Mutating a minibinder against a Micrococcales PIN domain-containing protein

The target is a PIN domain-containing protein from Micrococcales.

Target sequence: MTRPAVDRPRVYADGSALSRYLAGAPGGDQWRAWADEHEADLVVSPLSLTELRGTARWRDRTARDVAQSVGERLELVRFSDQAILRATDVASVLPPFTALHLGTALAHRDVTTVATYEVHLARVAALHGLVVLSPGRPERWWERDTTPWVRG

Starting minibinder: MSKREEQFFEVLEKLKEVQERKGRDEEAQEEIFRLLMRIEKAFRNGMTEEQVEEFLEEIEELFQ

Predicted starting complex, target first:
Amino acid sequence: MTRPAVDRPRVYADGSALSRYLAGAPGGDQWRAWADEHEADLVVSPLSLTELRGTARWRDRTARDVAQSVGERLELVRFSDQAILRATDVASVLPPFTALHLGTALAHRDVTTVATYEVHLARVAALHGLVVLSPGRPERWWERDTTPWVRG
Amino acid sequence: MSKREEQFFEVLEKLKEVQERKGRDEEAQEEIFRLLMRIEKAFRNGMTEEQVEEFLEEIEELFQ
């Protein structure tokens, strides 16, 4: 772990983390308890909101309203050339959306933590020195999951 | 949310569906990654309605 401390650390969330705002989501109570104190630290990307909207679309009107509210209140980070370069570095070992999530998190110096419940993002974020936040999951849960993302 | 942003989200939602459908098809996933990078750059540079239509058409071809 070699990332330096920053004055105002931020938490980059993917759509799997944001989906915990939706009613009935596993770990949702733990997510909301964390967010009650720390939501101001969150940053998200258009990929994060796309994933949340996709999940909410298949539920009901209340889920879609929650997704819209989340998207309106969270700070949106823009993609950058640096995010693309970092995503390209890992594109051969990650799903495309996951690669761009990681690249975006790494490109923003103030981001020290990735909030996710997706195992591939969790694993590579930890390998790159980011803290992984997944309220309701056991500590270091991604280290016990051996499911690979591999070519067929 | 602006009309451009809504169109951008629509394109991304369709591309995410293709990514999930193609699973471990490495050639398809590589094409999806390249398309994602083009979509992201287009959005940063002011994505036009014509570009949205072209991206959706490319995504449809991948979906098949």
């Amino acid at each position: 772990m070699t990332r330096p401390a920053v004055d105002r650390p931020r938490v980059y969330a993917d759509g799997s983390a944001l989906s915990r705002y939706l009613a009935g989501a596993p770990g949702g109570d733990q997510w909301r308890a964390w967010a009650d104190e720390h939501e101001a630290d969150l940053v998200v990307s258009p990929l994060s909101l796309t994933e949340l909207r996709g999940t909410a679309r298949w539920r009901d009107r209340t889920a879609r309203d929650v997704a819209q509210s989340v998207g309106e209140r969270l700070e949106l980070v823009r993609f950058s050339d640096q995010a693309i370069l970092r995503a390209t570095d890992v594109a051969s070992v990650l799903p495309p959306f996951t690669a761009l999530h990681l690249g975006t998190a790494l490109a923003h110096r103030d981001v020290t933590t990735v909030a996710t419940y997706e195992v591939h993002l969790a694993r590579v974020a930890a390998l790159h020195g980011l803290v992984v936040l997944s309220p309701g999951r056991p500590e270091r849960w991604w280290e016990r999951d051996t499911t690979p993302w591999v070519r067929g | 949310m602006s009309k451009r942003e809504e169109q951008f989200f629509e394109v991304l939602e369709k591309l995410k569906e293709v990514q999930e459908r193609k699973g471990r098809d490495e050639e398809a996933q590589e094409e999806i990654f390249r398309l994602l990078m083009r979509i992201e750059k287009a959005f940063r540079n002011g994505m036009t309605e014509e570009q949205v239509e072209e991206f959706l058409e490319e995504i449809e071809e991948l979906f098949q």

Every structure and binding outcome here comes from computation, and none has been measured in the lab.

1. E13N changes the binder's Glu13, in helix 1, which lies against target Thr50 and forms salt bridges with target Arg53 and Arg57. The result is predicted to be a looser binder than the running best, which remains the starting design. Asn13 only grazes target Thr50, Gly54 and Arg57. Being shorter and uncharged, it cannot keep the salt bridges, which this design appears to rely on.

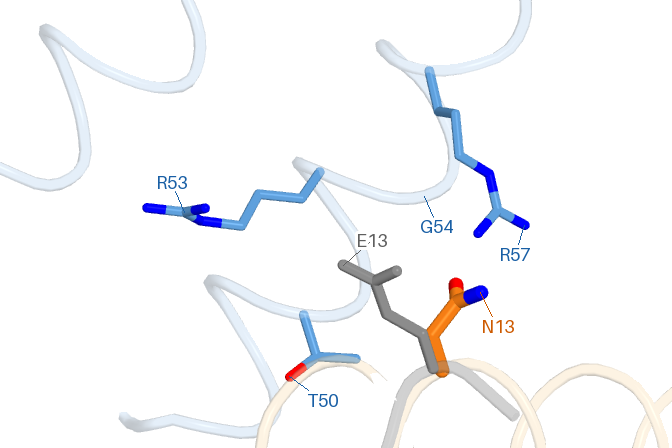
E13N with target Thr50, Arg53, Gly54 and Arg57, showing the old side chain in gray, the new one in orange and target residues in blue. Dashes in these pictures mark polar contacts in a single prediction; a bond that most other predictions lack is treated as absent in the text.

2. K16N replaces a helix 1 lysine that pairs with target Glu51 and rests on target Phe97. As far as predicted binding goes, the mutation is detrimental, and it is dropped. Asn16 still meets Phe97, but the salt bridge is gone, and binder Leu15 loses its own contact with that ring. Lysine probably suits this spot because it offers both a long hydrocarbon stem and a positive tip.

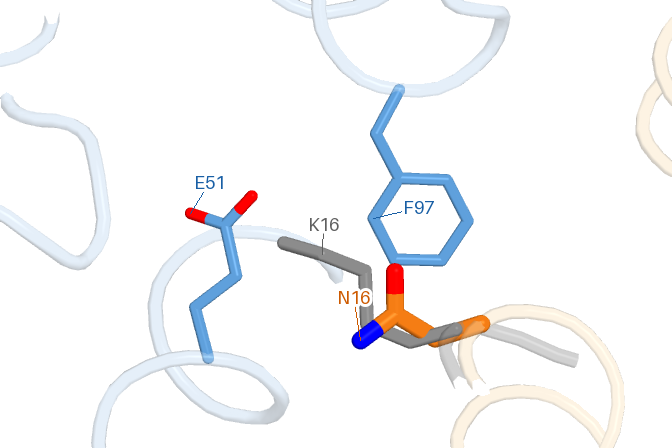
K16N beside target Glu51 and Phe97.

3. E26D shortens a helix 2 glutamate that leans on target Arg151. In the model, the binder holds the target about as before, so the running best stands. Asp26 keeps both the negative charge and the Arg151 contact, which suggests that the extra length adds little.

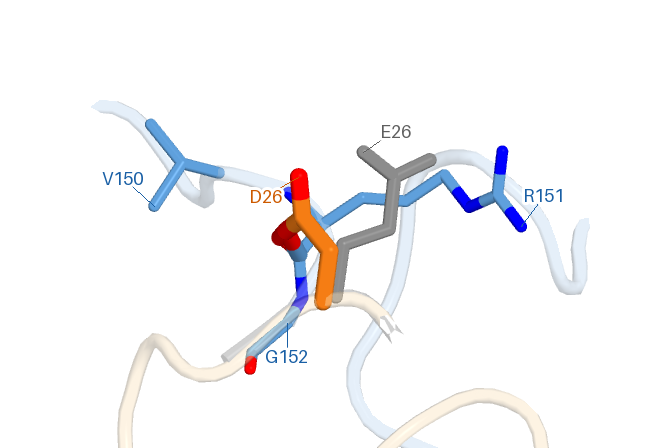
E26D with target Val150, Arg151 and Gly152.

4. E26I puts a branched hydrophobic side chain in place of the same glutamate next to target Arg151. Predicted binding after E26I is about the same, and Glu26 stays. Ile26 hardly reaches the arginine, so neither the charge nor the contact seems to matter much here.

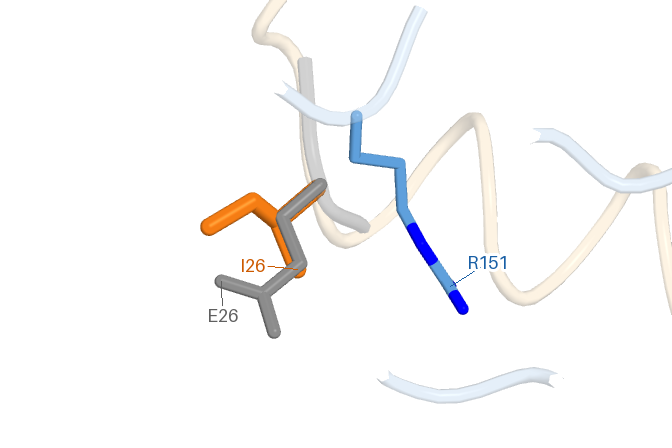
E26I near target Arg151.

5. E13D keeps the charge of binder Glu13 but shortens its reach toward target Thr50, Arg53 and Arg57. This variant is expected to bind less avidly than the running best and is set aside. Asp13 still pairs with Arg57 but gives up Arg53 and Thr50. In this design, a negative charge apparently needs glutamate's length to be fully useful.

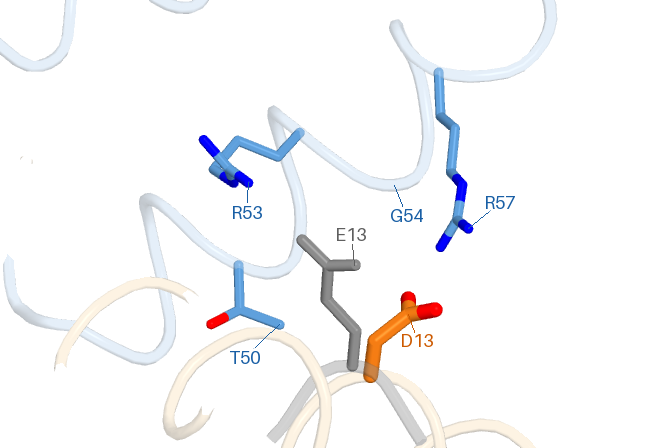
E13D with target Thr50, Arg53, Gly54 and Arg57.

6. L36N swaps out a helix 2 leucine nestled against target Pro96, Phe97 and Leu100. It gives a far looser predicted binder than the running best, and Leu36 is retained. The variant cannot be placed on the target with confidence, so its contacts are unknown. A likely cause is that a polar amide must shed water to enter this hydrophobic patch and gets little in return.

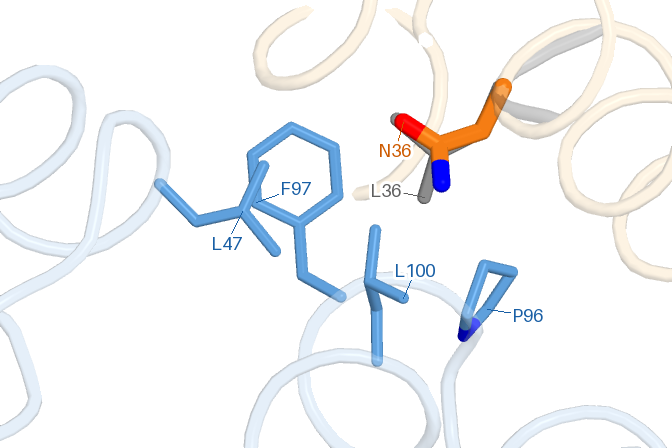
L36N, laid onto the earlier design's pose, with target Leu47, Pro96, Phe97 and Leu100.

7. E13R reverses the charge of the binder glutamate that touches target Thr50 and bridges to Arg53 and Arg57. For modelled binding, this is severely detrimental, and the mutation is rejected. No reliable bound arrangement emerges. Beyond removing the salt bridges, an arginine here would presumably repel and crowd the target's own arginines.

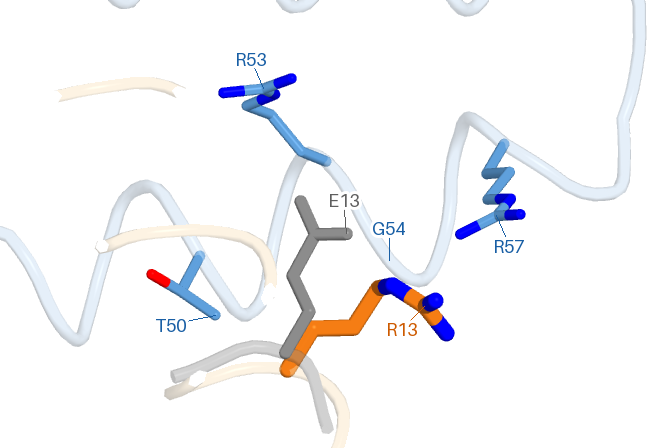
E13R with target Thr50, Arg53, Gly54 and Arg57.

8. M1Q alters the binder's first residue, a loop methionine that only brushes target Arg53. The binder is predicted to engage the target much as it did, and the mutation is not kept. Gln1 makes no lasting contact, as one might expect of a chain end at the edge of the interface.

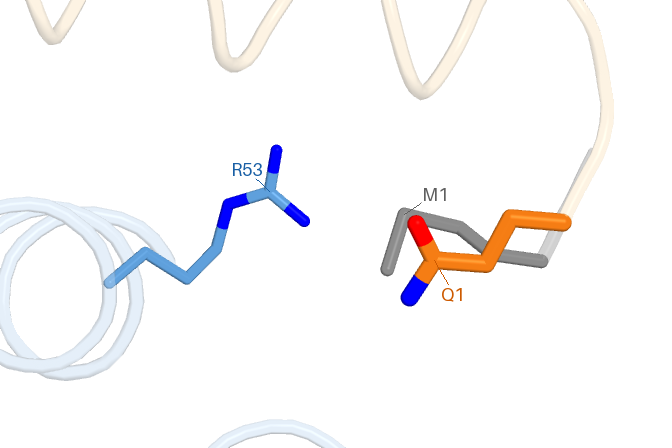
M1Q with target Arg53.

9. Q29L replaces a helix 2 glutamine that sits against target Trp149. Computed binding afterward is far weaker, so Gln29 stays. There is no trustworthy pose from which to read new contacts, and the old contact does not explain the loss, since leucine is normally a reasonable neighbor for tryptophan. The glutamine's polarity or shape may matter in a way that is not evident.

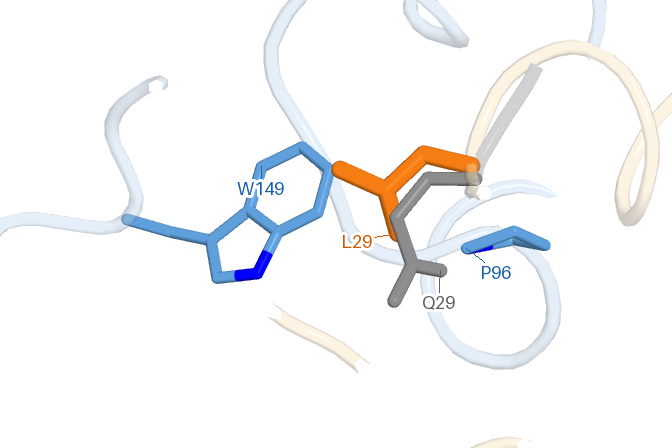
Q29L, laid onto the earlier design's pose, with target Pro96 and Trp149.

10. M37V changes a helix 2 methionine in contact with target Ile84 and Leu100. The variant is expected to bind more avidly than the running best, and it takes over that role. Val37 keeps Ile84 but no longer reaches Leu100, while binder Phe43 gains a contact with target Arg78. The compact, still hydrophobic side chain may let helix 2 settle more favorably against the target.

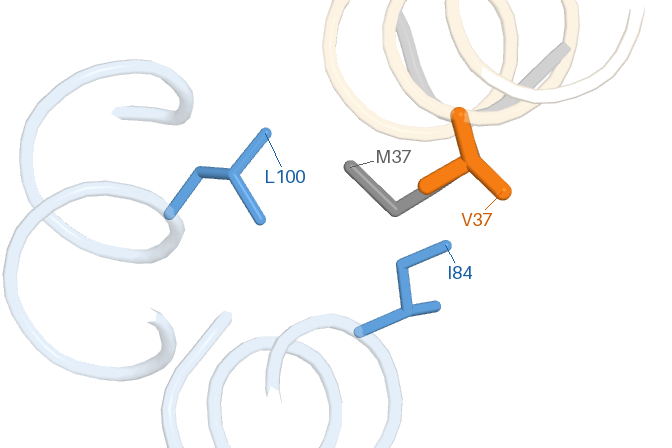
M37V with target Ile84 and Leu100.

11. E26P, made on the M37V design, removes a glutamate that now both touches target Arg151 and forms a salt bridge with it. The result is predicted to be about as tight a binder as the running best and is not adopted. Pro26 has no consistent target partner, which again suggests that this contact is dispensable. Proline often disrupts helices, but it is probably tolerated this close to the start of helix 2.

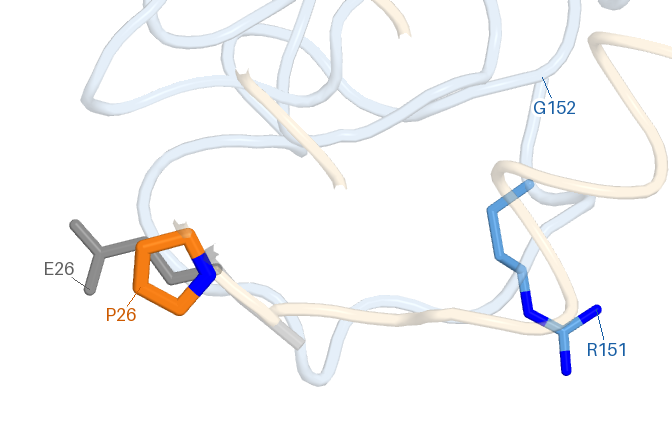
E26P with target Arg151 and Gly152.

12. E13D is now tried on the M37V design, where Glu13 still meets target Thr50, Arg53 and Arg57. In terms of predicted binding it is detrimental, so Glu13 remains. Asp13 again holds only the Arg57 salt bridge, and binder Glu26 loses its bridge to target Arg151. Given how freely position 26 changes, aspartate's shorter reach is the likelier cause.

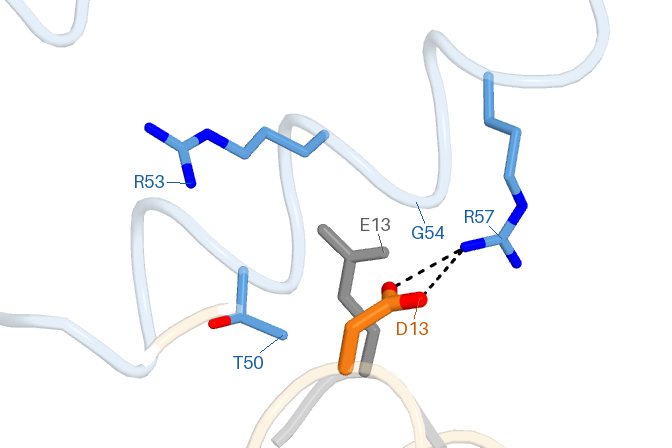
E13D shown against target Thr50, Arg53, Gly54 and Arg57.

13. F9Y adds a hydroxyl to the helix 1 ring that lies across target Pro46, Leu49, Thr50 and Arg53. The binder is now predicted to bind more readily, and F9Y joins M37V in the running best. Tyr9 touches the same residues, so the contacts do not explain the gain. A ring with a polar tip might be more comfortable where hydrophobic surface borders an arginine, but no new hydrogen bond is seen.

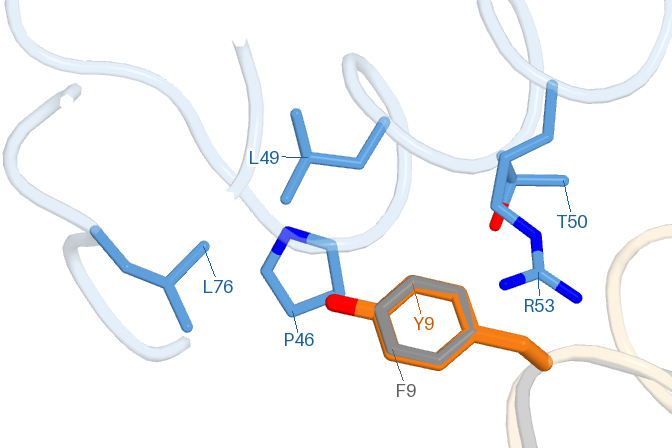
F9Y with target Pro46, Leu49, Thr50, Arg53 and Leu76.

14. G23K gives a side chain to a glycine in the loop between helices 1 and 2, which just skims target Trp149. Modelled binding after G23K is stronger, and it is carried forward with F9Y and M37V. Lys23 itself only brushes target Arg151. Elsewhere, binder Leu12, Lys16 and Phe33 gain packing against target Pro46, Glu51 and Leu100, respectively, while binder Gln29 leaves target Trp149 and binder Lys41 leaves target Ile84. The benefit may therefore be indirect, with a less flexible loop adjusting how the helices sit.

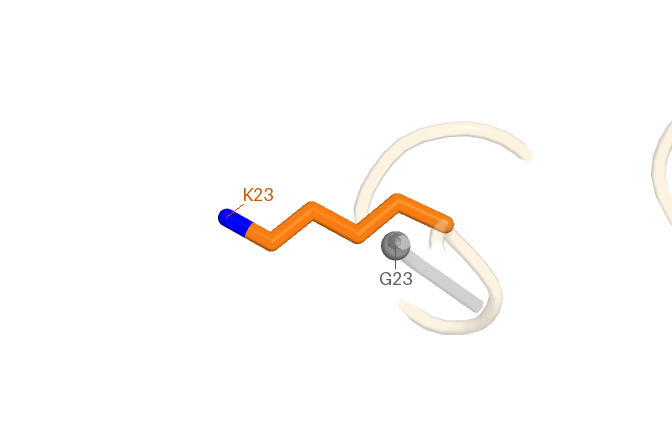
G23K, with no target residue near enough to be drawn.

15. M1D places an acid at the binder's N-terminus, where Met1 makes only glancing contact with target Arg53. The variant is expected to bind about as well as the running best, which is unchanged. Asp1 finds no stable partner despite its opposite charge to the arginine, perhaps because the terminus is too mobile.

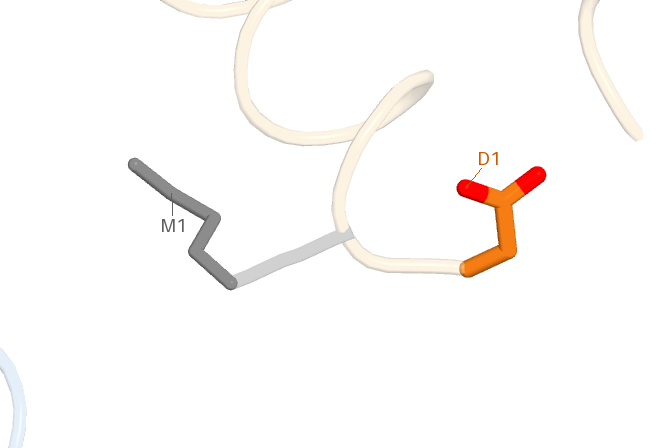
M1D, with the old binder laid onto the new pose and no target residue close enough to show.

16. E13H puts an imidazole ring where binder Glu13 contacts target Thr50 and pairs with Arg53 and Arg57. The resulting binder is computed to be about as tight as the running best, which keeps Glu13. His13 rests against Arg57 and hydrogen-bonds to it, while binder Tyr9 loses target Arg53 and binder Glu40 loses its packing with target Arg78. The hydrogen bond may partly compensate, or the improved design may depend less on this position.

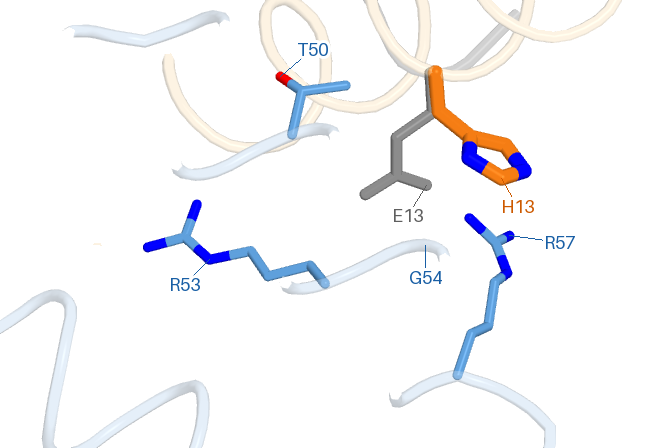
E13H with target Thr50, Arg53, Gly54 and Arg57.

17. F33K replaces the helix 2 phenylalanine seated among target Ala87, Thr88, Ala91, Pro96 and Leu100. The effect on predicted binding is strongly detrimental, and Phe33 stays. The model offers no dependable placement for the variant. Most likely, lysine cannot cover this largely nonpolar surface as a ring does, and its charge is costly to bury.

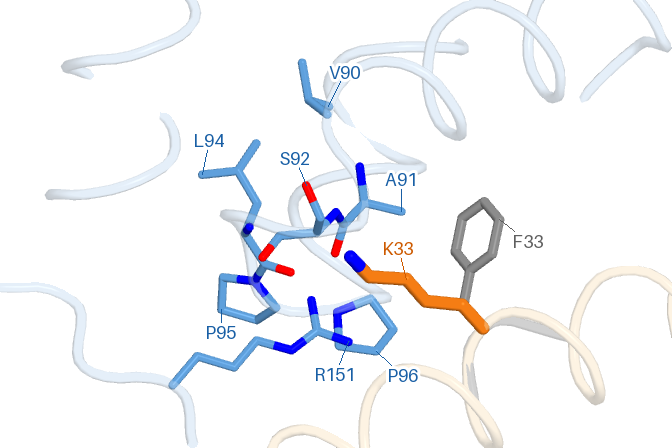
F33K, laid onto the earlier design's pose, with target residues including Ala91, Pro95, Pro96 and Arg151.

18. E13T substitutes a small, neutral side chain for the binder glutamate facing target Thr50, Arg53 and Arg57. The binder is predicted to bind about as before, and the running best holds. Thr13 scarcely reaches Thr50 and Arg57, but binder Glu17, a helical turn away, picks up a salt bridge with Arg57, which may offset the loss. Binder Glu40 again stops packing against target Arg78.

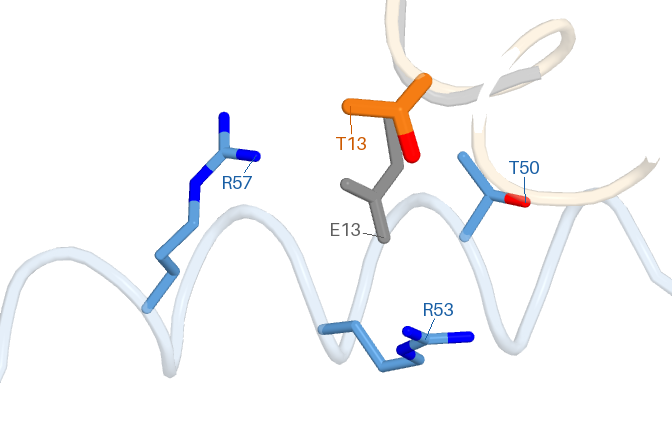
E13T with target Thr50, Arg53 and Arg57.

19. E13D is made on the design carrying F9Y, G23K and M37V, with Glu13 still engaging target Thr50, Arg53 and Arg57. Predicted binding this time is about the same, and the mutation is not kept. Asp13 once more pairs only with Arg57. Binder Lys23 now meets target Gly152 and binder Glu30 bridges to target Arg151, while binder Gln19 and Glu40 lose packing with target Pro95 and Arg78, respectively. The new contacts, or a better fit overall, may absorb a loss that the earlier designs could not.

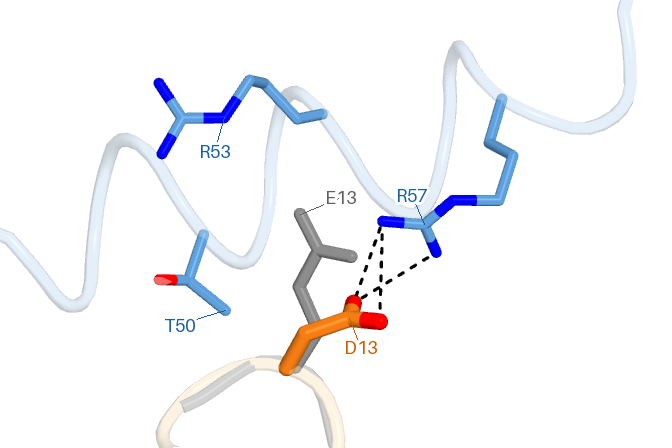
E13D with target Thr50, Arg53 and Arg57.

The overall best design carries F9Y, G23K and M37V. It is predicted to bind far better than the start, and its interface is modelled with confidence.

Final sequence: MSKREEQFYEVLEKLKEVQERKKRDEEAQEEIFRLLVRIEKAFRNGMTEEQVEEFLEEIEELFQ

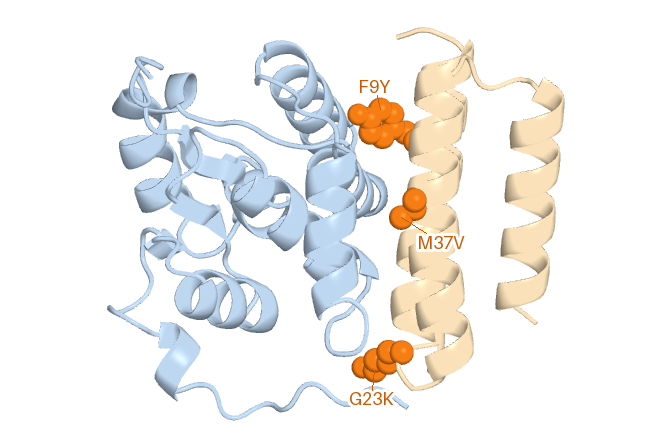
The whole final complex, with the target in pale blue, the binder in pale orange and the side chains that differ from the start as orange spheres.

The predictions favor a hydrophobic center on binder helix 2. Phe33 covers target Ala87, Thr88, Ala91, Pro96 and Leu100, and Leu36 meets Pro96, Phe97 and Leu100. Next to them, compact Val37 is preferred to methionine against target Ile84. Further along, binder Glu40 and Arg44 complement target Arg78 and Asp81, although neither position was varied.

On helix 1, the predictions favor tyrosine over phenylalanine at position 9, beside target Pro46, Leu49 and Arg53, and a long, positive Lys16 for target Glu51 and Phe97. Binder Phe8, Leu12 and Gln19 add contacts that remain untested, including a hydrogen bond from Gln19 to the backbone of target Phe97. Glutamate is the safest choice at 13, opposite target Arg53 and Arg57. Aspartate costs predicted binding there in the earlier designs, while the final one tolerates aspartate, histidine or threonine. In the loop, lysine is favored over glycine at 23, and positions 1 and 26 seem indifferent to the substitutions tried.

The changes to avoid, judging by the largest predicted losses, are a charged or polar side chain at binder position 33 or 36, an arginine at 13 facing the target's arginines, and leucine in place of Gln29.